# Designing a minibinder for a DUF317 domain-containing protein

The target was a DUF317 domain-containing protein from Actinomycetes.

Target sequence: MPADAPLTRSSFRKLSRITAPQQLPELPERHWTDAELTRVRRGVRARGMDERWHVFAEDDTVFVHRSWSGHGIYEVTFAPVTEDGSEDGGGWRIASAVVEADPQRYRSRGAEFERVTLELVLSAAVLGEPAEELRARQEKLLALPADGLPGSP

Starting binder: NARERRRIRLLRRLRRLIRRHARVQRMRRRNAAESGDQALEQALEAEEDAVDQQIDQTFDELAPVDSKFGV

Structure prediction before any mutation:
């Protein structure tokens, strides 16, 4: 495919959809510019054995999959920021997201961990930002016991 | 120290799993090109899926001990 074409589900050899979607109780609060969302919609293919994520979009929904197993981990829905009359370039927010709740596919480390990880994937893996504060926070959370999400099996 | 020993052990495991994945894929290609044995294809597909899941799990175990694998 051309280097600039957006990735789609068919761009990847083996993917599987989330089997047990669970709403994330905490969402990233970052607002995204139109340019940033356009880059997110192009997606990313993991390029080496140490990159873990395939990302692609369908309309305003972004799909985040493990690169090796192909398992869907997050599905993220963006919505426009609705402040009428704004001249700041509008923008987008994450309106909702689900995470895989099947423990054979993904074991959540809790609400804050998923919020931080999702923002880190979009900011670092897709947009290429250093994301030093998010990385540091994720590292702290990785050192703690995993609690899972409320209501998970 | 214990953290470094765990990191080294997990990196060795990851390398073995990636080699096994490549071997299973070669076997699937050979079966498809030669006999197309459906029972063998199903067994190889299951093995590849198991290896892929173990690779993701190994990344999860590496993340706390090697910041390269944090995301």
């Amino acid at each position: 495919m051309p280097a600039d074409a957006p990735l789609t589900r068919s761009s990847f050899r083996k993917l599987s959809r989330i089997t047990a979607p669970q709403q994330l109780p905490e969402l990233p609060e970052r607002h995204w510019t139109d340019a940033e969302l356009t880059r997110v919609r192009r997606g990313v293919r993991a390029r080496g054995m140490d990159e873990r994520w395939h990302v692609f979009a369908e309309d305003d929904t972004v799909f985040v999959h493990r690169s090796w197993s192909g398992h869907g981990i997050y599905e993220v829905t963006f919505a426009p920021v609705t402040e009428d009359g704004s001249e700041d370039g509008g923008g987008w927010r994450i309106a909702s997201a689900v995470v895989e709740a099947d423990p054979q596919r993904y074991r959540s480390r809790g609400a804050e961990f998923e919020r931080v990880t999702l923002e880190l994937v979009l900011s670092a893996a897709v947009l290429g930002e250093p994301a030093e504060e998010l990385r540091a926070r994720q590292e702290k959370l990785l050192a703690l016991p995993a609690d899972g999400l409320p209501g998970s099996p | 120290n214990a953290r470094e020993r765990r990191r080294i052990r997990l990196l060795r495991r990851l390398r073995r799993l990636i080699r096994r994945h490549a071997r299973v894929q070669r076997m699937r290609r050979r079966n498809a090109a030669e006999s197309g044995d459906q029972a063998l294809e199903q067994a190889l597909e299951a093995e590849e899926d198991a290896v892929d899941q173990q690779i993701d799990q190994t990344f999860d175990e590496l993340a706390p001990v090697d910041s390269k694998f944090g995301v």

Every structure and outcome here was predicted by computer, and none was measured in a lab.

## Round 1: Positions 18 and 69

The binder's isoleucine 18, in helix 1, and phenylalanine 69, in the tail loop, were both mutated to tryptophan. In the prediction, this variant seemed to bind less strongly than the starting design, which remained the template for further mutations.

Ile18 had touched the target's Met49 and Trp68, whereas Trp18 reached only Trp68. Trp69 stayed against target Asp50 and added Met49. Salt bridges to target Arg13 and Lys14 disappeared, though neither mutation could be blamed individually.

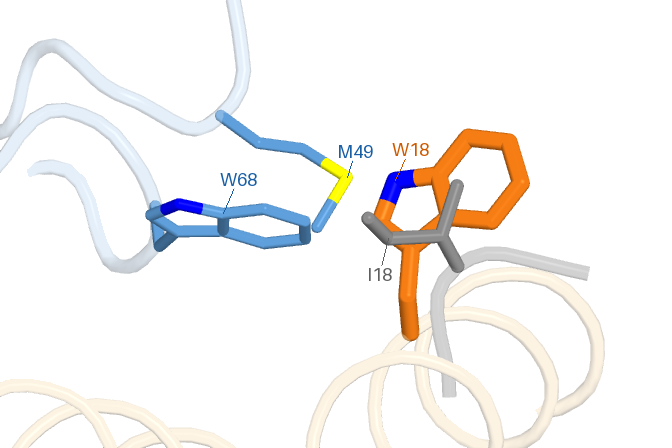
Isoleucine 18 to tryptophan near target Met49 and Trp68, with the old side chain gray, the new one orange and target residues blue. Throughout, dashed lines are the polar contacts of just the one model drawn; the description keeps to bonds found in a majority of the models.

## Round 2: Position 59

With phenylalanine 59 to glutamate in place on helix 2, predicted binding fell sharply. Phe59 had rested against the target's Met49, Asp50, Arg52 and Trp68, but the variant could not be placed reliably. A negative charge beside target Asp50 and Glu51 was probably repelled. The template stayed.

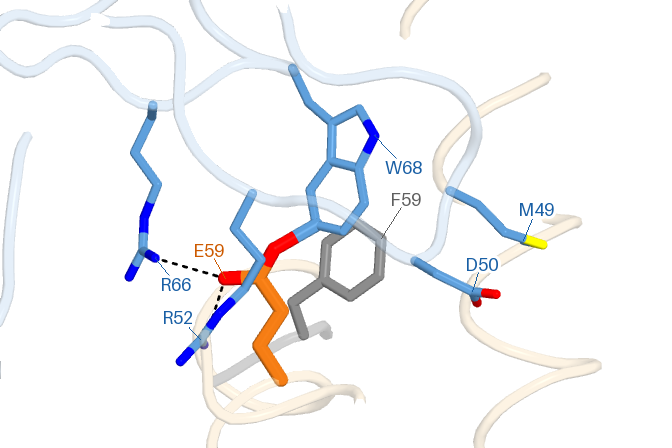
Phenylalanine 59 to glutamate, with target Met49, Asp50, Arg52 and Trp68.

## Round 3: Position 59

Consider phenylalanine 59 to arginine, which improved predicted binding and gave a new template.

Arg59 still lay against the target's Met49 and Arg52, and added hydrogen bonds to Ser67 and the backbone of Met49 and Glu51. Unlike glutamate, arginine can donate hydrogen bonds to backbone oxygens, which likely suited this acidic loop. Elsewhere, binder Arg3 and Asp56 gained salt bridges to target Glu139 and Arg66, respectively, while those to target Arg13 and Lys14 were lost.

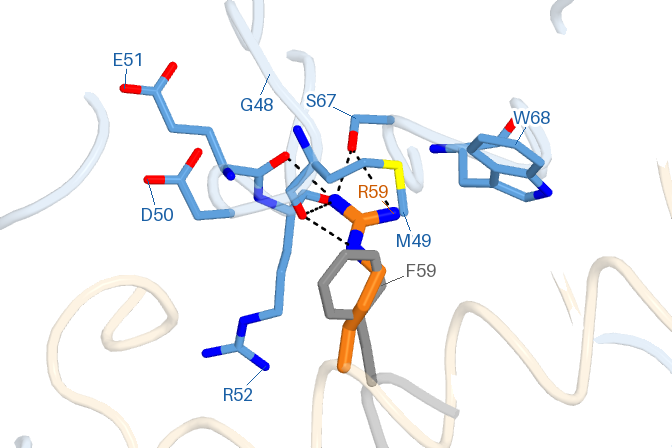
Phenylalanine 59 to arginine, with target Met49, Glu51, Arg52 and Ser67.

## Round 4: Positions 60 and 63

Aspartate 60 to serine and alanine 63 to valine were tried in helix 2; modelled binding dropped steeply, and neither was kept. Asp60 had formed salt bridges with the target's Arg52 and Arg66, while Ala63 only grazed Arg52. No dependable complex emerged, plausibly because neutral serine could not replace that charge pairing.

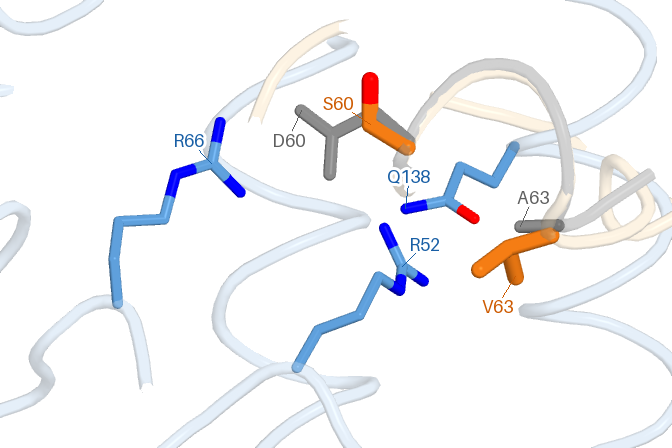
Aspartate 60 to serine and alanine 63 to valine, laid onto the template's pose near target Arg52 and Arg66.

## Round 5: Positions 55 and 71

The variant with isoleucine 55 to leucine and valine 71 to lysine seemed, in the model, to bind less strongly than the template and was set aside.

In helix 2, Leu55 preserved the contact with target Trp68. At the tail's tip, Val71 had nestled against the target's Leu120, Ala124 and Ala125, but Lys71 lay against target Glu51 instead. Giving up that nonpolar patch was the likelier cost.

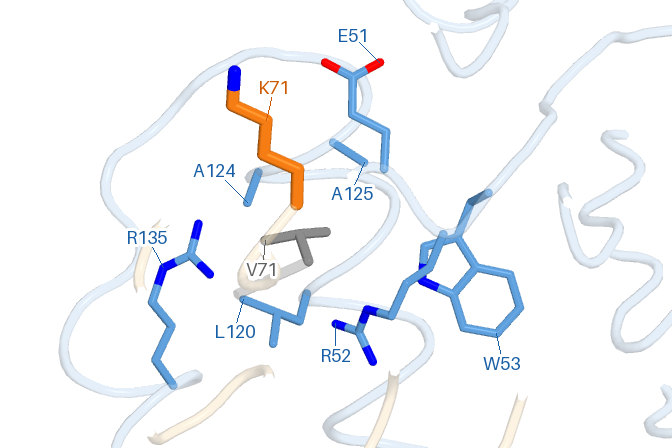
Valine 71 to lysine, with target Glu51, Arg52, Leu120, Ala124 and Ala125.

## Round 6: Position 60

With aspartate 60 to proline in place, computed binding fell far below that of the template, which stood. The model found no convincing binding arrangement. Proline cannot form aspartate's salt bridges with target Arg52 and Arg66, and it may also have distorted helix 2.

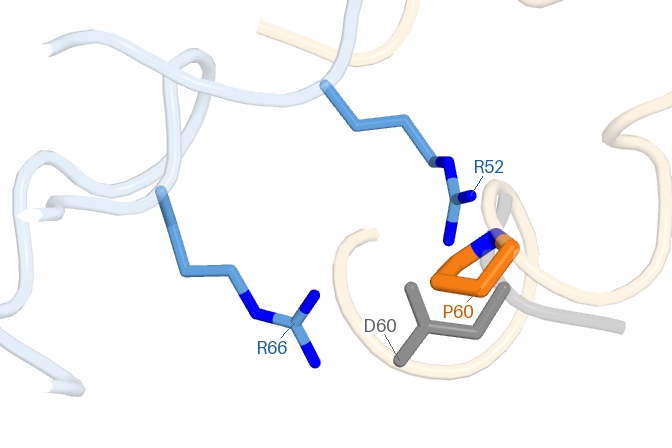
Aspartate 60 to proline, laid onto the template's pose beside target Arg52 and Arg66.

## Round 7: Positions 60 and 63

Take aspartate 60 to methionine with alanine 63 to leucine, which greatly worsened predicted binding and was discarded. Again the binder's placement was uncertain. Both new residues sit comfortably in helices, pointing toward the missing charge beside target Arg52 and Arg66, although extra bulk at 63 could have contributed.

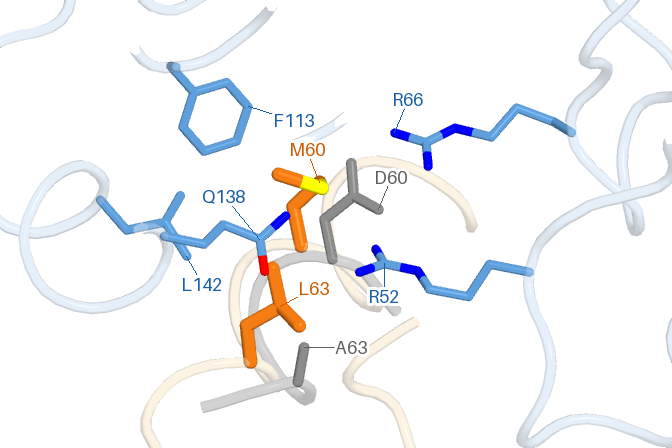
Aspartate 60 to methionine and alanine 63 to leucine, with target Arg52, Arg66 and Leu142.

## Round 8: Positions 52 and 59

Aspartate 52 to alanine and arginine 59 to methionine were tried in helix 2; binding rose, according to the model, and both entered the template.

Ala52 gave up a salt bridge to target Lys14 and a hydrogen bond to target Trp68, but still touched that ring. Met59 shed arginine's hydrogen bonds and lay against the target's Arg52 and Trp68. The binder shifted, its Glu45 and Asp49 taking over Lys14 and its Gln53 reaching target His71. A more nonpolar surface around Trp68 may have helped, but neither mutation was tested alone.

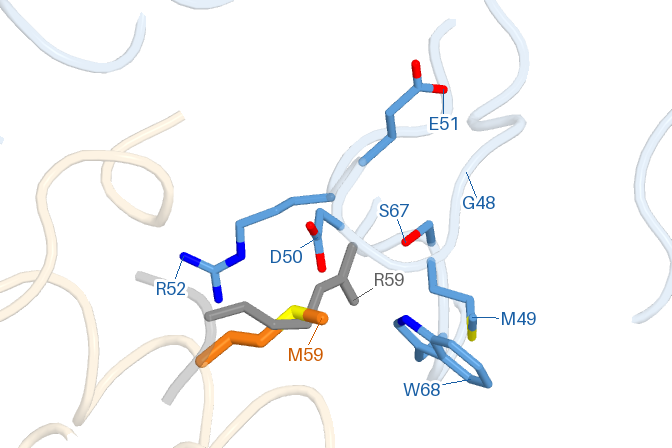
Arginine 59 to methionine, with target Met49, Glu51, Arg52 and Trp68.

## Round 9: Positions 21 and 52

Histidine 21 to phenylalanine plus alanine 52 to tryptophan seemed to weaken predicted binding severely, so the template stayed.

In helix 1, Phe21 met target Trp68 as histidine had. Trp52, however, left that ring for the target's Ser69, His71 and Arg105, and the salt bridges to target Lys14 vanished. Tryptophan was perhaps too large for alanine's spot.

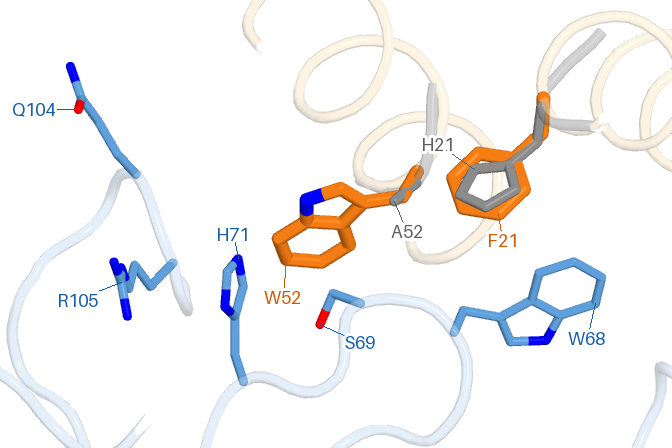
Alanine 52 to tryptophan and histidine 21 to phenylalanine near target Trp68, Ser69 and His71, with the old binder laid onto the new pose.

## Round 10: Positions 53 and 56

With glutamine 53 to isoleucine and aspartate 56 to leucine in helix 2, expected binding fell a long way, and both were dropped.

Gln53 had touched target His71 and hydrogen-bonded to the backbone of target Gln104, whereas Ile53 hardly reached either. Leu56 remained among the target's Arg52, Arg66 and Trp68 but lost aspartate's hydrogen bonds to the side chain and backbone of Ser69. Either loss could have mattered.

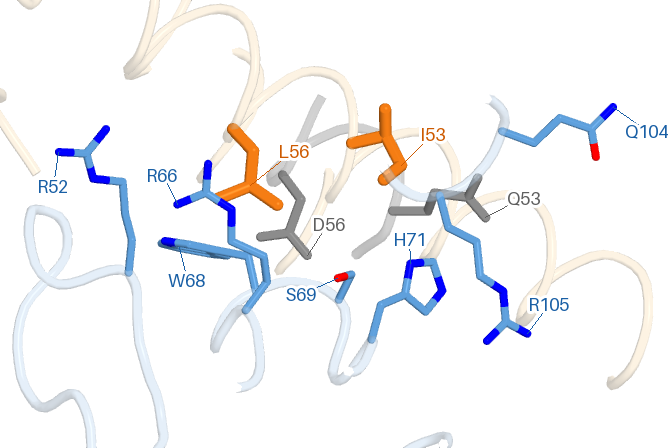
Aspartate 56 to leucine and glutamine 53 to isoleucine, with target Arg66, Ser69, His71 and Gln104.

## Round 11: Position 56

Consider aspartate 56 to methionine, which by itself made predicted binding much worse and was rejected. Like leucine, Met56 touched the target's Arg52, Arg66 and Trp68 without hydrogen-bonding to Ser69. This suggested that nonpolar contact could not substitute for a carboxylate here.

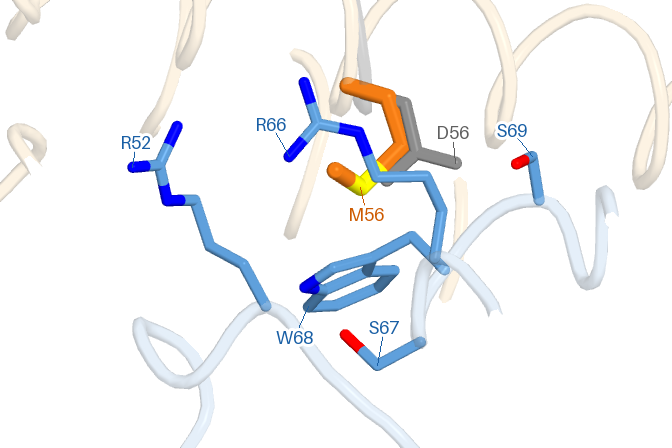
Aspartate 56 to methionine, with target Arg52, Arg66, Trp68 and Ser69.

## Round 12: Positions 18 and 59

Isoleucine 18 to leucine and methionine 59 to phenylalanine were tried; modelled binding dropped sharply, leaving the template unchanged.

Leu18 retained the target's Met49 and Trp68. Phe59 lay against target Asp50, Glu51 and Arg52, losing methionine's contact with Trp68. The binder moved, and its Asp56 lost the hydrogen bond to target Ser69's backbone. The rigid ring may have fitted less easily than a flexible chain, though Leu18 could share the blame.

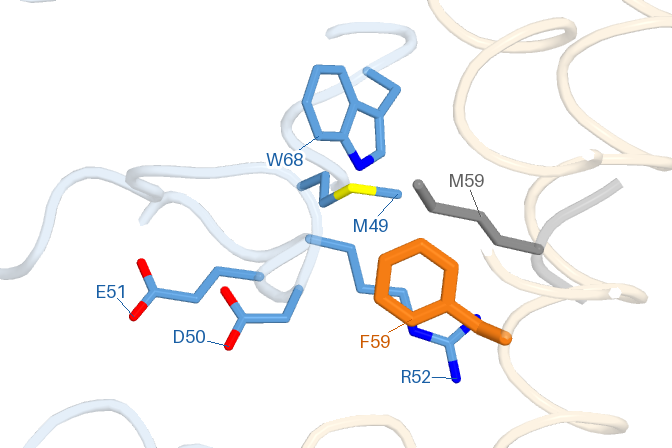
Methionine 59 to phenylalanine, with target Asp50, Glu51, Arg52 and Trp68.

## Round 13: Positions 56 and 60

The variant with aspartate 56 to tryptophan and aspartate 60 to tyrosine appeared, in the prediction, to bind far less strongly than the template and went no further. It yielded no trustworthy pose. Bulky rings had replaced the carboxylates that engaged target Arg52, Arg66 and Ser69, so both lost polar bonds and crowding were plausible causes.

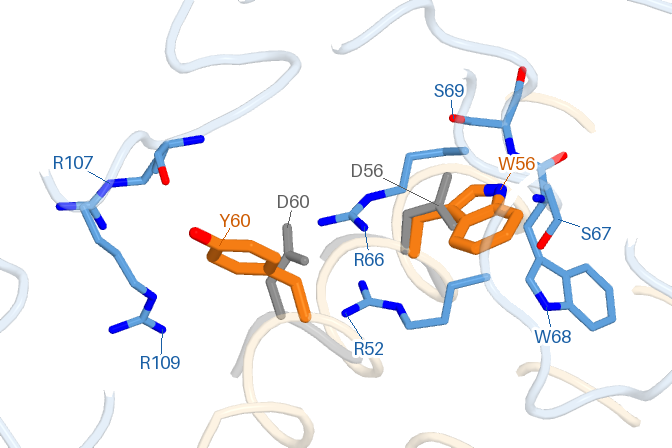
Aspartate 56 to tryptophan and aspartate 60 to tyrosine, laid onto the template's pose near target Arg52, Arg66 and Ser69.

## Round 14: Positions 45 and 49

With glutamate 45 to aspartate and aspartate 49 to tyrosine in helix 2, predicted binding stayed about level, and the template was retained. Both original residues had formed salt bridges with target Lys14. Asp45 kept its bridge and added target Arg13, while Tyr49 instead touched and hydrogen-bonded to target His71. Gains and losses may have cancelled.

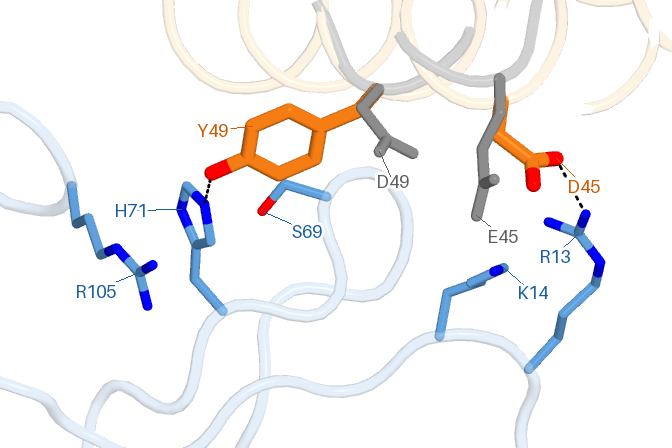
Aspartate 49 to tyrosine and glutamate 45 to aspartate, with target Arg13, Lys14 and His71.

## Round 15: Positions 55 and 64

Take isoleucine 55 to valine with proline 64 to glutamine, which left computed binding about the same and was not adopted. The smaller Val55 still reached target Trp68. Late in helix 2, Pro64 had leaned on target Leu142, while Gln64 merely brushed it and target Arg109, hinting that proline's contact was dispensable.

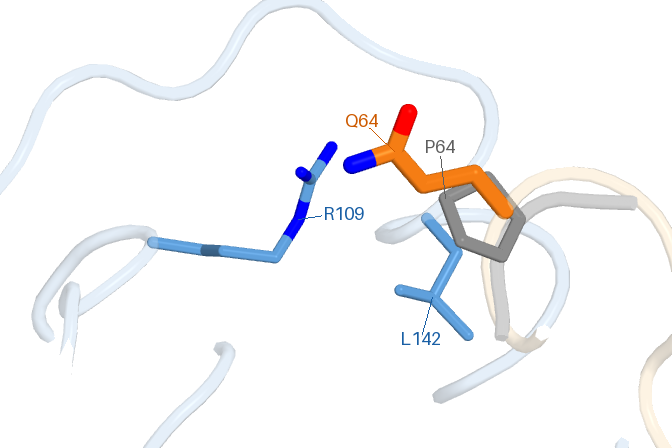
Proline 64 to glutamine, with target Arg109 and Leu142.

## Round 16: Positions 53 and 64

Glutamine 53 to leucine and proline 64 to glutamate were tried; predicted binding rose, and this variant became the template.

Leu53 stayed against target His71 but gave up the hydrogen bond to target Gln104. Glu64 traded proline's contact with target Leu142 for a salt bridge to target Arg109. Neutral glutamine could not make that bridge, so charge was an appealing explanation, but the contribution of Leu53 was never separated out.

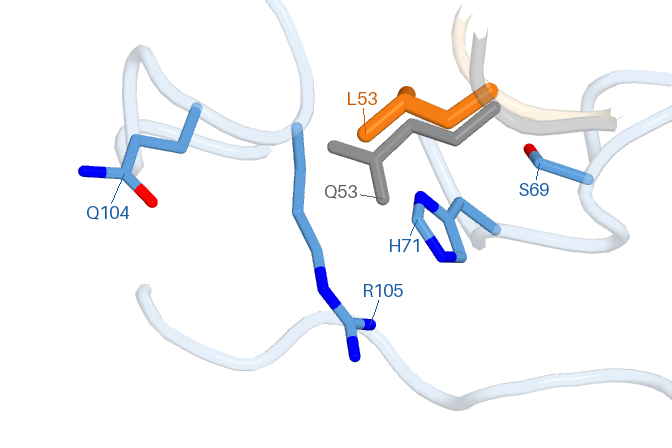
Glutamine 53 to leucine, with target His71 and Gln104.

## Round 17: Position 55

It seemed from the model that isoleucine 55 to glutamate weakened binding, so isoleucine stayed. Glu55 still touched target Trp68, but binder Met59 lost contact with that ring. A charged group was probably a poorer neighbor for tryptophan than a nonpolar one.

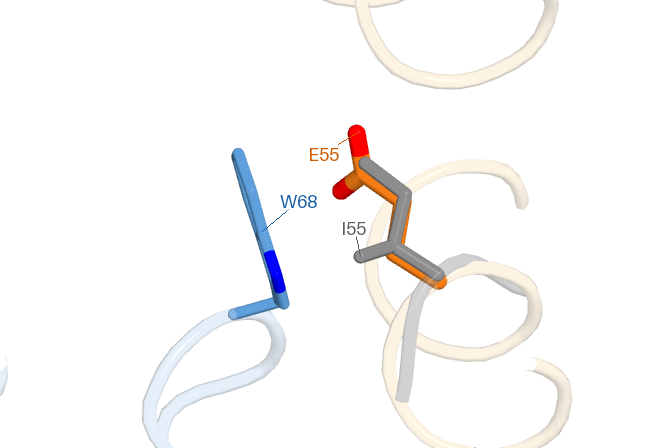
Isoleucine 55 to glutamate, with target Trp68.

## Round 18: Position 59

With methionine 59 to glutamine in place, expected binding stayed roughly level, and the template kept methionine. Gln59 remained against target Arg52 and exchanged contact with target Trp68 for hydrogen bonds to the target's Arg66 and the backbone of Met49 and Glu51. These bonds, reminiscent of those from Arg59, apparently compensated.

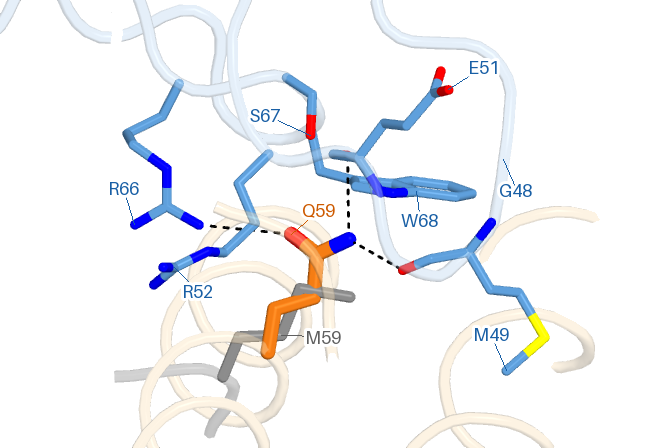
Methionine 59 to glutamine, with target Met49, Glu51, Arg52 and Arg66.

## Round 19: Positions 41 and 66

Consider glutamate 41 to aspartate in helix 2 and aspartate 66 to serine in the tail, which together left predicted binding essentially unchanged and were not kept. Neither position held a consistent target contact before or after, which probably explained the result.

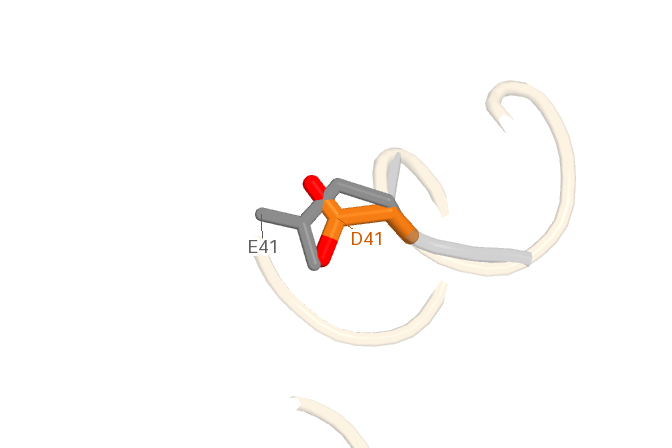
Glutamate 41 to aspartate, with no target residue near enough to draw.

## The best design

The round 16 variant finished best, with predicted binding far stronger than the start's and a confidently modelled interface. It carried aspartate 52 to alanine, glutamine 53 to leucine, phenylalanine 59 to methionine and proline 64 to glutamate.

Final binder: NARERRRIRLLRRLRRLIRRHARVQRMRRRNAAESGDQALEQALEAEEDAVALQIDQTMDELAEVDSKFGV

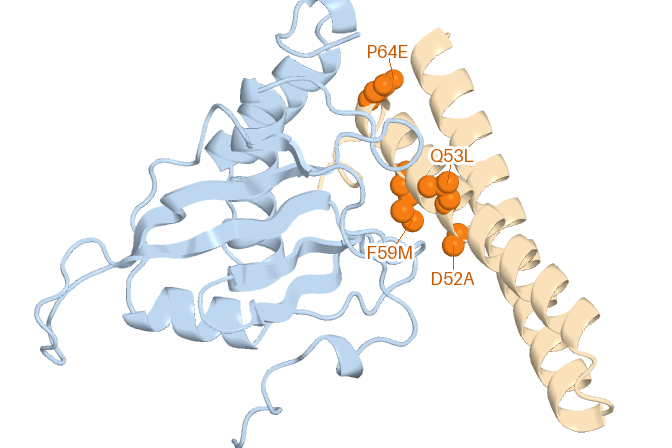
The final complex, with the target pale blue, the binder pale orange and side chains that differ from the start as orange spheres.

## What this target wants from a binder

Above all, the predictions favored aspartates at binder positions 56 and 60, the former hydrogen-bonding to target Ser69 and the latter pairing with target Arg52 and Arg66. Every variant that replaced either fared far worse. In the best design, other acids flanked this center: Glu45, Glu48 and Asp49 faced the target's Arg13 and Lys14, and Glu64 met its Arg109.

Around target Trp68, the predictions favored a mostly nonpolar cradle of binder Ile18, His21, a small Ala52, isoleucine or valine at 55, and Met59, with Leu53 nearby on target His71. Position 59 appeared to suit a long, flexible, non-acidic side chain, whether it packed like methionine or hydrogen-bonded like glutamine and arginine.

The predictions argued against glutamate at binder position 55 and especially at 59. Less certainly, because they came only in paired mutations, they also disfavored tryptophan at 52 and lysine in place of Val71 beside target Leu120.